Scientist: The site on this EfeO-type cupredoxin-like domain-containing protein from Myxococcia mixes greasy side chains with polar groups along its strands and loops. How does an 82-residue minibinder cover the first without stranding the second?

The target: MRTTNGSRTRARSALALVALIAAAVGCHGPMHGGHHGFTSDTGTIQVVTTEIGGKNVFIPSTIVVTSGHPVKLSIFNTTDVPHGFAIPALNVAEVLPAKAEHEIELPALEGHQVLQIKCHLHEKHRTATLVVLPAREGH

The starting binder: DRRRTLRRMKRLARRVLDGAAKLLGVDYEINSYTPKSAGRYDFLIVTASVYDEDDNELAFVVLVIILSKKKNRISRIHLEVL

Predicted structure:
């Protein structure tokens, strides 16, 4: 059943100023947030850890990077408890303090990888995915 | 101030969801707005249900707006299916 106080609308295209976050790919297609996180004007990718509906999540749940150079991540824990940010395949295991930003640098990675990101402090934390695409000219 | 910043982020969230819904031909209903803070950033976490033309729920989505307090500027927007 749809019940709203006026938030239920057919969209107005003039309000899509953010280029629709890659056309809101996560709304209908894949189960993850998309690809806008693999490039950054500062070289830093921003990731949010939060709790939604009793579930701890990483947003975006898919992080896309290009191989061949180090990648900086800025990870925000918006909750009142510590969370983990672990990539077992890379031997990365970082603790994210409550209510804080934590910066992590990943080494240059080989392309053609799909790696799991998980919270090593909470087993019921939804996992995320790190996708490493080959560099255009340096496969 | 904080209330003005929150209203600004809520308006942006509605604009983003309206645009996405129109592009995809779906309806949506916002379930919650949850303001958060971490470090030098403010966040608005927005949850919504997405429906097809027959009122079947297609998805539950989250929209996260990240605002730099220092620059008073939107840093990132994430929209994702949960």

Colleague: Each change is judged against the parent, the best design so far. The structures and all effects on binding come from a computer model, not from measurement.

Scientist: Would you expect H78Y to loosen the binder's hold? H78, in its fourth strand, hydrogen-bonds to the backbone of target Q46 and rests on target I59 and P60.

Colleague: No, the predicted hold tightens, and this becomes the parent. The pose shifts, but Y78 keeps the same contacts. Its larger ring may cover that nonpolar patch better while still offering a hydrogen bond.

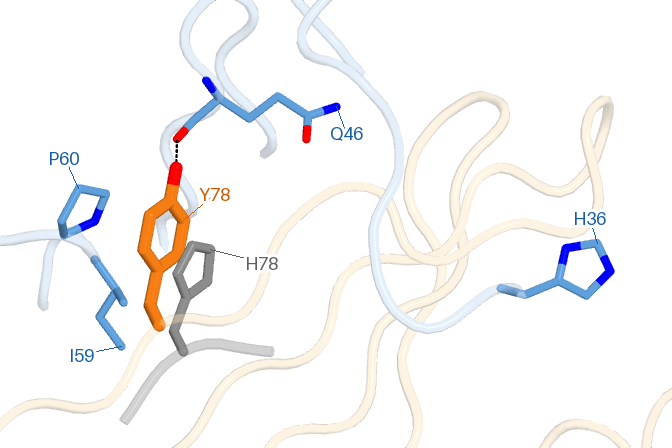
H78Y near target Q46, I59 and P60, with the old side chain gray, the new one orange and target residues blue. These views use one predicted model apiece and draw its polar contacts as dashes; the text goes by what most predictions agree on, which may be fewer bonds.

Scientist: What happens to binding with Y51F? Binder Y51, in the second strand, lies against target R8.

Colleague: It probably stays level, so the parent stands. F51 has no lasting target contact, which suggests that the arginine contact contributes little.

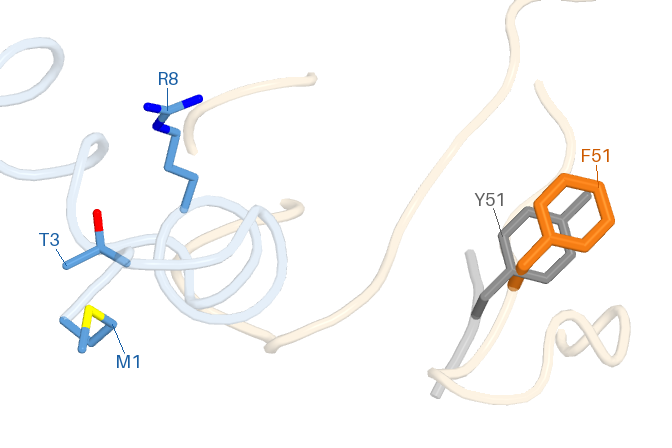
Y51F near target M1, T3 and R8.

Scientist: Does F43L+R73Q push affinity up or down? In the binder's second strand, F43 sits on target V48, F76 and T78. R73, in the fourth, has no regular partner.

Colleague: Down, by prediction. L43 misses target T78, and Q73 remains unengaged. The binder shifts, gaining a salt bridge from its R40 to target E103 but losing the backbone hydrogen bond from its G39 to target K99. Leucine may be too small here, though the two changes aren't separated.

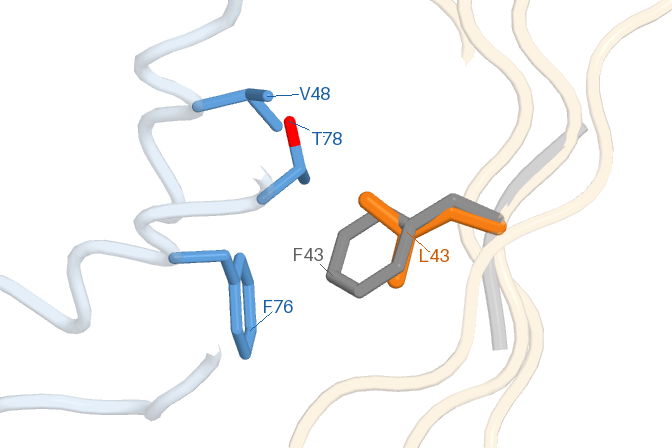
F43L with target V48, F76 and T78, the old binder overlaid on the new pose.

Scientist: Does binding survive F60Y+I66T intact? Both are in the binder's third strand, F60 against target I52 and I66 against target Q46 and V48.

Colleague: No, predicted binding weakens sharply. Y60 only grazes target I52, T66 only grazes target Q46, and binder S75 loses its hydrogen bond to that glutamine. Both changes add polarity where nonpolar side chains were packing, and either could be responsible.

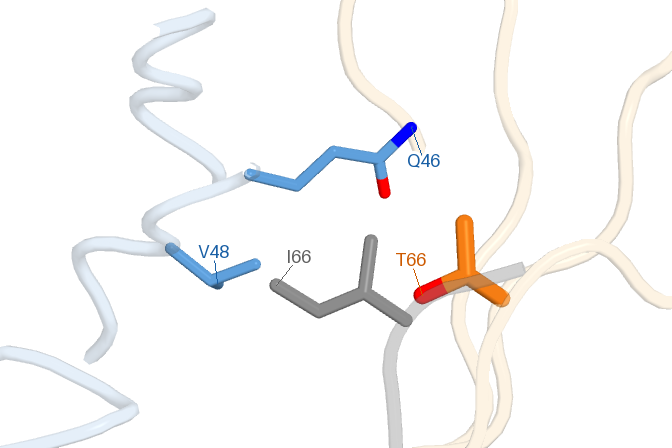
I66T beside target Q46 and V48.

Scientist: What should G25K do to binding strength, if anything? This binder loop glycine just brushes target R12.

Colleague: Probably nothing, and the parent stays. K25 finds no stable partner, so its long, charged side chain presumably sits in water.

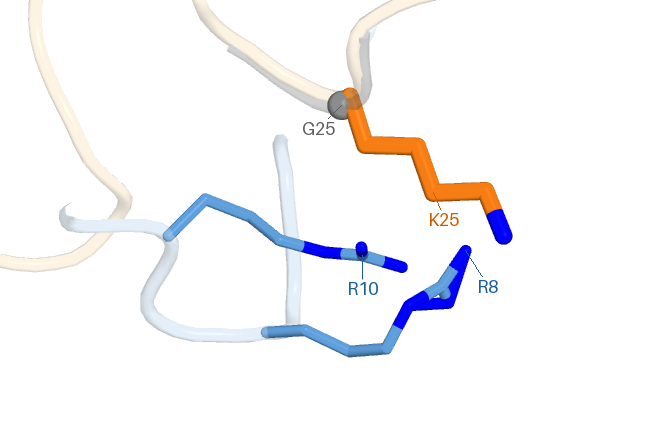
G25K with target R8 and R10, the old binder overlaid on the new pose.

Scientist: Would D55G loosen the hold? D55, in a binder loop, forms salt bridges with target R8 and R10.

Colleague: No, the computed hold is unchanged, although glycine loses both. Exposed salt bridges often earn little, because water solvates the separated charges well.

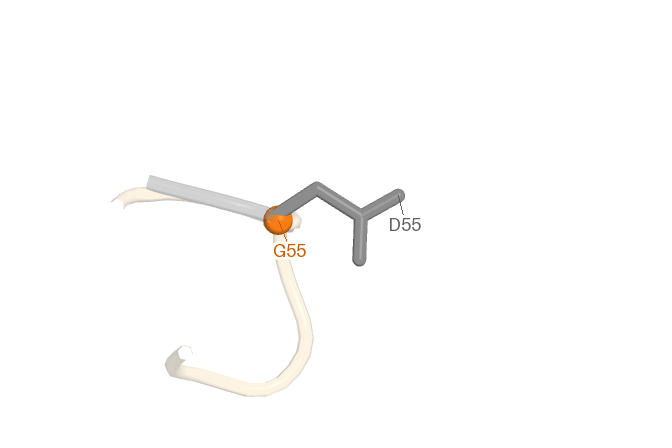
D55G, the old binder overlaid on the new pose, with no target residue near enough to draw.

Scientist: How does binding respond to D18I+E80N? D18, in the binder's helix, skims target T9. E80, in its fourth strand, lies on target P60 and S61 and hydrogen-bonds to the serine's backbone and side chain.

Colleague: It probably holds level. I18 makes no consistent contact, while N80 gives up the packing but keeps both hydrogen bonds. A neutral amide seems able to serve there, so the charge may be dispensable.

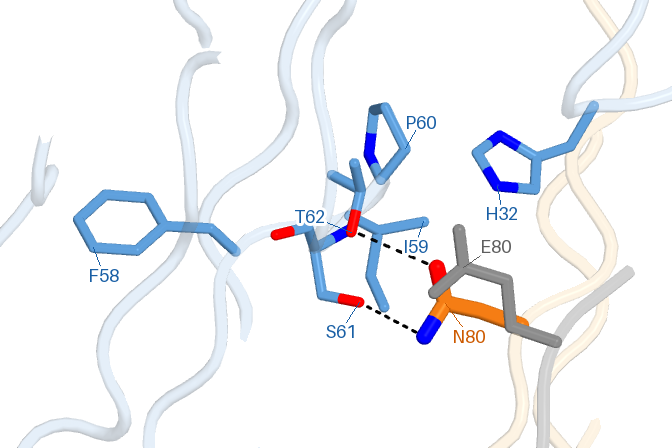
E80N near target I59, P60, S61 and T62.

Scientist: Which way does R15I+R76H move affinity? R15, in the binder's helix, has no settled contact. R76, in its fourth strand, lies along target Q46 and hydrogen-bonds to the backbone of target T44.

Colleague: Down, in the prediction. I15 stays unengaged, and H76 packs against and hydrogen-bonds to target Q46 but loses T44. Arginine's length and flexibility may suit this spot, though the helix change could also matter.

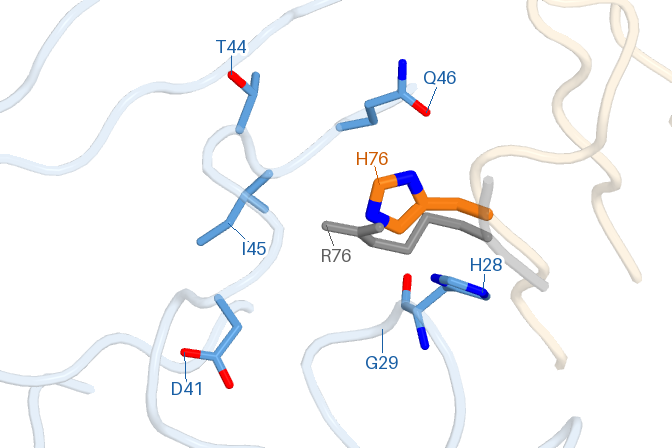
R76H near target T44, I45 and Q46.

Scientist: Does binding come through I74V intact? I74, in the binder's fourth strand, has no persistent target contact.

Colleague: Yes, it is predicted intact, with no gain. V74 has no such contact either, so the missing carbon apparently costs nothing.

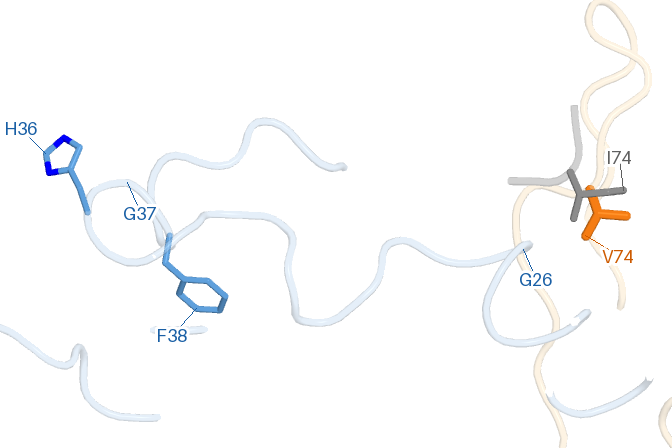
I74V near target G26, H36, G37 and F38.

Scientist: What do you expect from S75P? S75, in the same binder strand, hydrogen-bonds to target Q46.

Colleague: Probably much weaker binding. That bond disappears, as does the one from binder R76 to the backbone of target T44. Proline lacks both a hydroxyl and a backbone NH, and it fits strands poorly, so it may disturb its neighbor too.

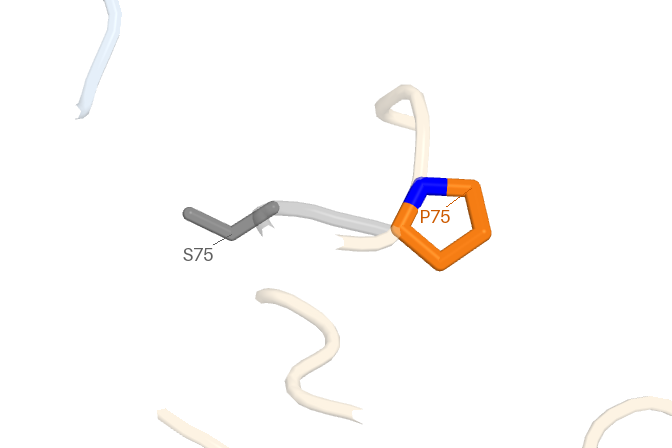
S75P, the old binder overlaid on the new pose, with no target residue within drawing range.

Scientist: Would V81A loosen the hold? V81, late in the binder's fourth strand, only brushes target R126.

Colleague: No, the modelled hold is about the same. A81 grazes target V18 instead, and binder I45 slips off target T50. The position looks peripheral.

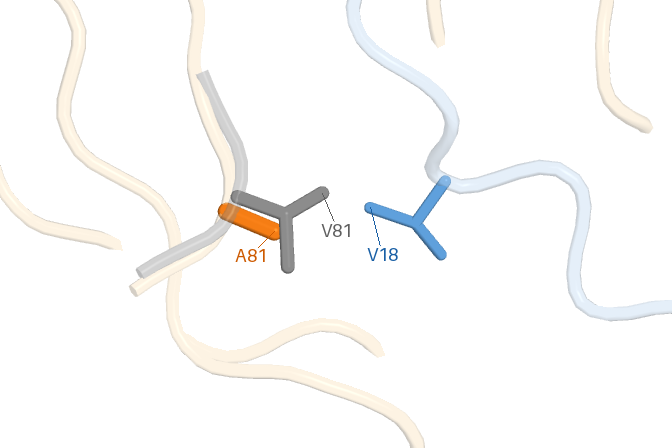
V81A with target V18, the old binder overlaid on the new pose.

Scientist: What becomes of binding with E29Q+R76Y? E29, in the binder's first strand, leans on target R8, and binder R76 has its contacts with target T44 and Q46.

Colleague: It probably deteriorates. Q29 loses its contact, yet Y76 keeps the T44 hydrogen bond and packs against target H35, T39 and Q46, so the contacts don't explain the drop. Both rings tried here accompany a loss, hinting at a preference for arginine, but neither is tested alone.

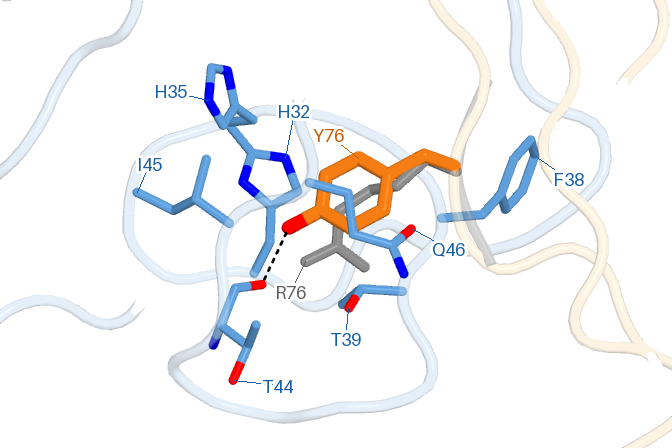
R76Y near target H35, T39, T44 and Q46, the old binder overlaid on the new pose.

Scientist: Up or down for G19I+F43V? G19, in the binder's helix, has no regular contact, while binder F43 spans target V48, F76 and T78.

Colleague: Predicted affinity goes far down. I19 stays unengaged, and V43 reaches only target F76. New contacts form elsewhere, but the bond from binder G39 to target K99 goes again. Valine likely underfills the patch, although a bulkier residue in the helix could contribute.

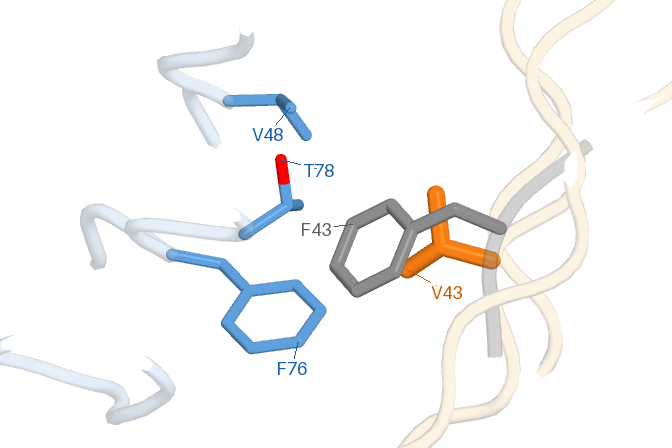
F43V facing target V48, F76 and T78.

Scientist: Does binding withstand F43D+E80D? Binder F43 covers that same patch, and binder E80 packs on target P60 and S61, hydrogen-bonding to the serine.

Colleague: No, it is predicted to weaken greatly. D80 keeps both hydrogen bonds without the packing, much as asparagine does harmlessly. That points toward D43, which retains only target F76 and puts a charge against a greasy surface. The backbone bond to target K99 is lost once more.

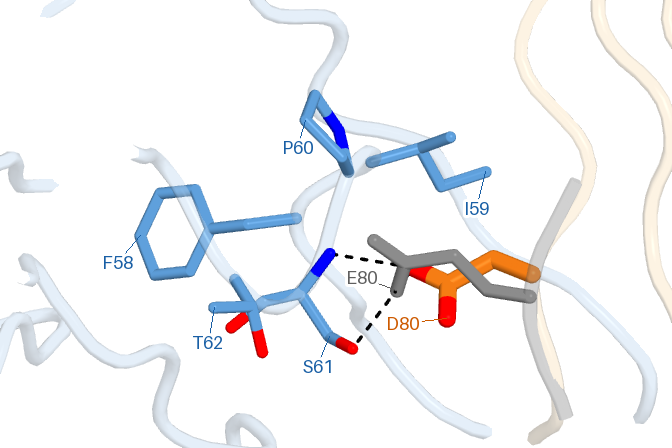
E80D near target I59, P60, S61 and T62.

Scientist: What effect, if any, should D27N have? D27, in the binder's first strand, makes salt bridges with target R8 and R10.

Colleague: Probably none. N27 loses both, and binder D55 loses its bridge to target R8, while a little packing appears elsewhere. Those arginines again seem to offer little anchorage.

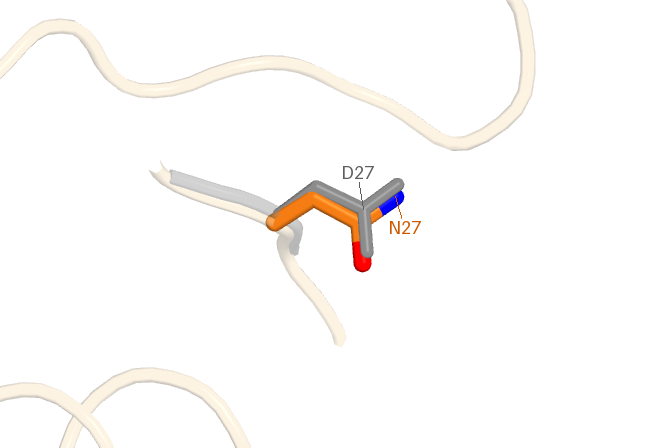
D27N, the old binder overlaid on the new pose, with no target residue close enough to show.

Scientist: Would Y41H+F60E loosen the hold? Y41, in the binder's second strand, rests on target F76 and E101, and binder F60 rests on target I52.

Colleague: No, the predicted hold tightens, and this is the new parent. H41 stays on target F76 and gains a hydrogen bond to target Q46, while E60 has no lasting contact. The new bond is a plausible reason, though neither change is isolated. The ring at binder position 60 looks expendable, which casts more suspicion on I66T in the earlier pair.

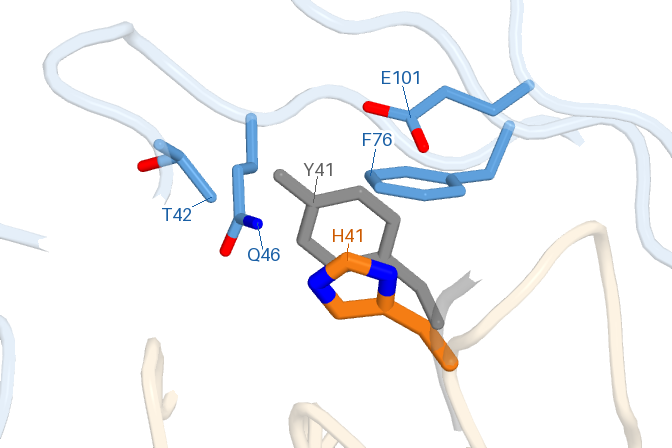
Y41H near target T42, Q46, F76 and E101.

Scientist: What happens with D27A+I77V? In this parent, binder D27 has no steady partner, and I77, in the fourth strand, touches target A22 and V25.

Colleague: Binding probably stays level, so the parent remains. Neither new residue holds a contact, and the pose stays put. That packing on a target loop seems to matter little.

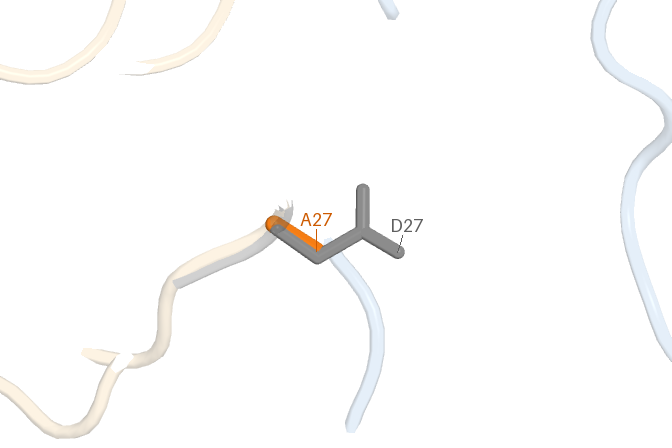
D27A, the old binder overlaid on the new pose, with no target residue near enough to appear.

Scientist: Does I74V+V81P raise or lower affinity? In the binder's fourth strand, I74 skims target V25 and G26, and V81 skims target R126.

Colleague: Neither, the prediction suggests. V74 still grazes target G26, and P81 settles against target I21. Proline is perhaps tolerated here because the position is near the chain's end and has no hydrogen bond to the target to lose.

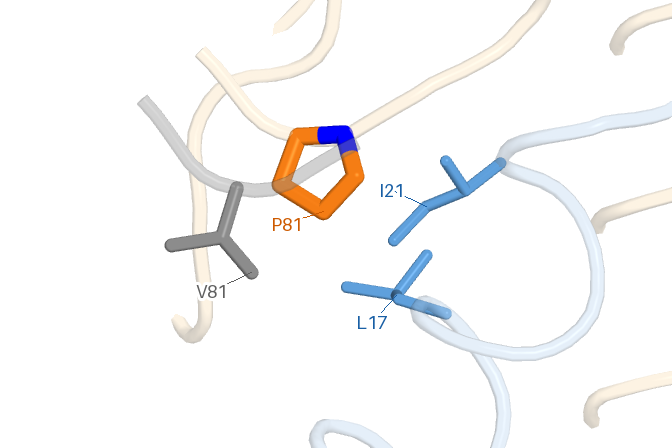
V81P near target L17 and I21.

Scientist: Which design is best overall?

Colleague: The one carrying H78Y+Y41H+F60E. It is predicted to bind far better than the start, with a confidently modelled interface.

Its sequence: DRRRTLRRMKRLARRVLDGAAKLLGVDYEINSYTPKSAGRHDFLIVTASVYDEDDNELAEVVLVIILSKKKNRISRIYLEVL

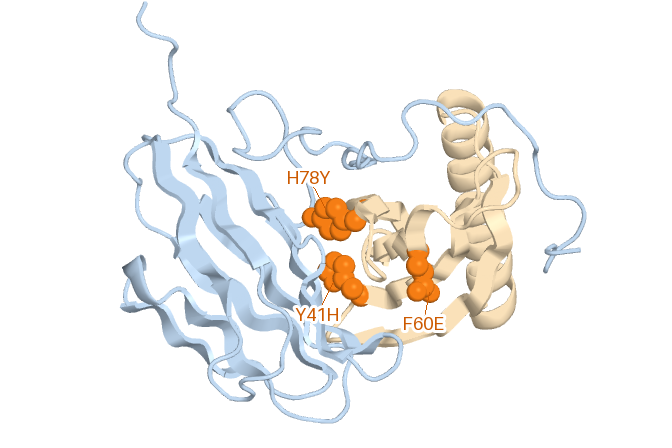
The final complex, target pale blue and binder pale orange, with side chains that differ from the start as orange spheres.

Scientist: So what does this target want from a binder?

Colleague: The predictions favor nonpolar cover for its strands, edged with hydrogen bonds. On the binder, that means phenylalanine at 43 over target V48, F76 and T78, probably isoleucine at 66 beside it, and tyrosine at 78 over target I59 and P60. Target Q46 is the polar hub, met by binder H41, S75, R76 and Y78. Binder position 80 seems to need a side chain that can hydrogen-bond to target S61, charged or not, and binder G39 should keep its backbone bond to target K99.

The predictions argue against proline at binder position 75 and, from paired changes only, against smaller or charged residues at 43, threonine at 66 and rings at 76. Salt bridges to target R8 and R10 and light contacts with the target's early loops appear to add little.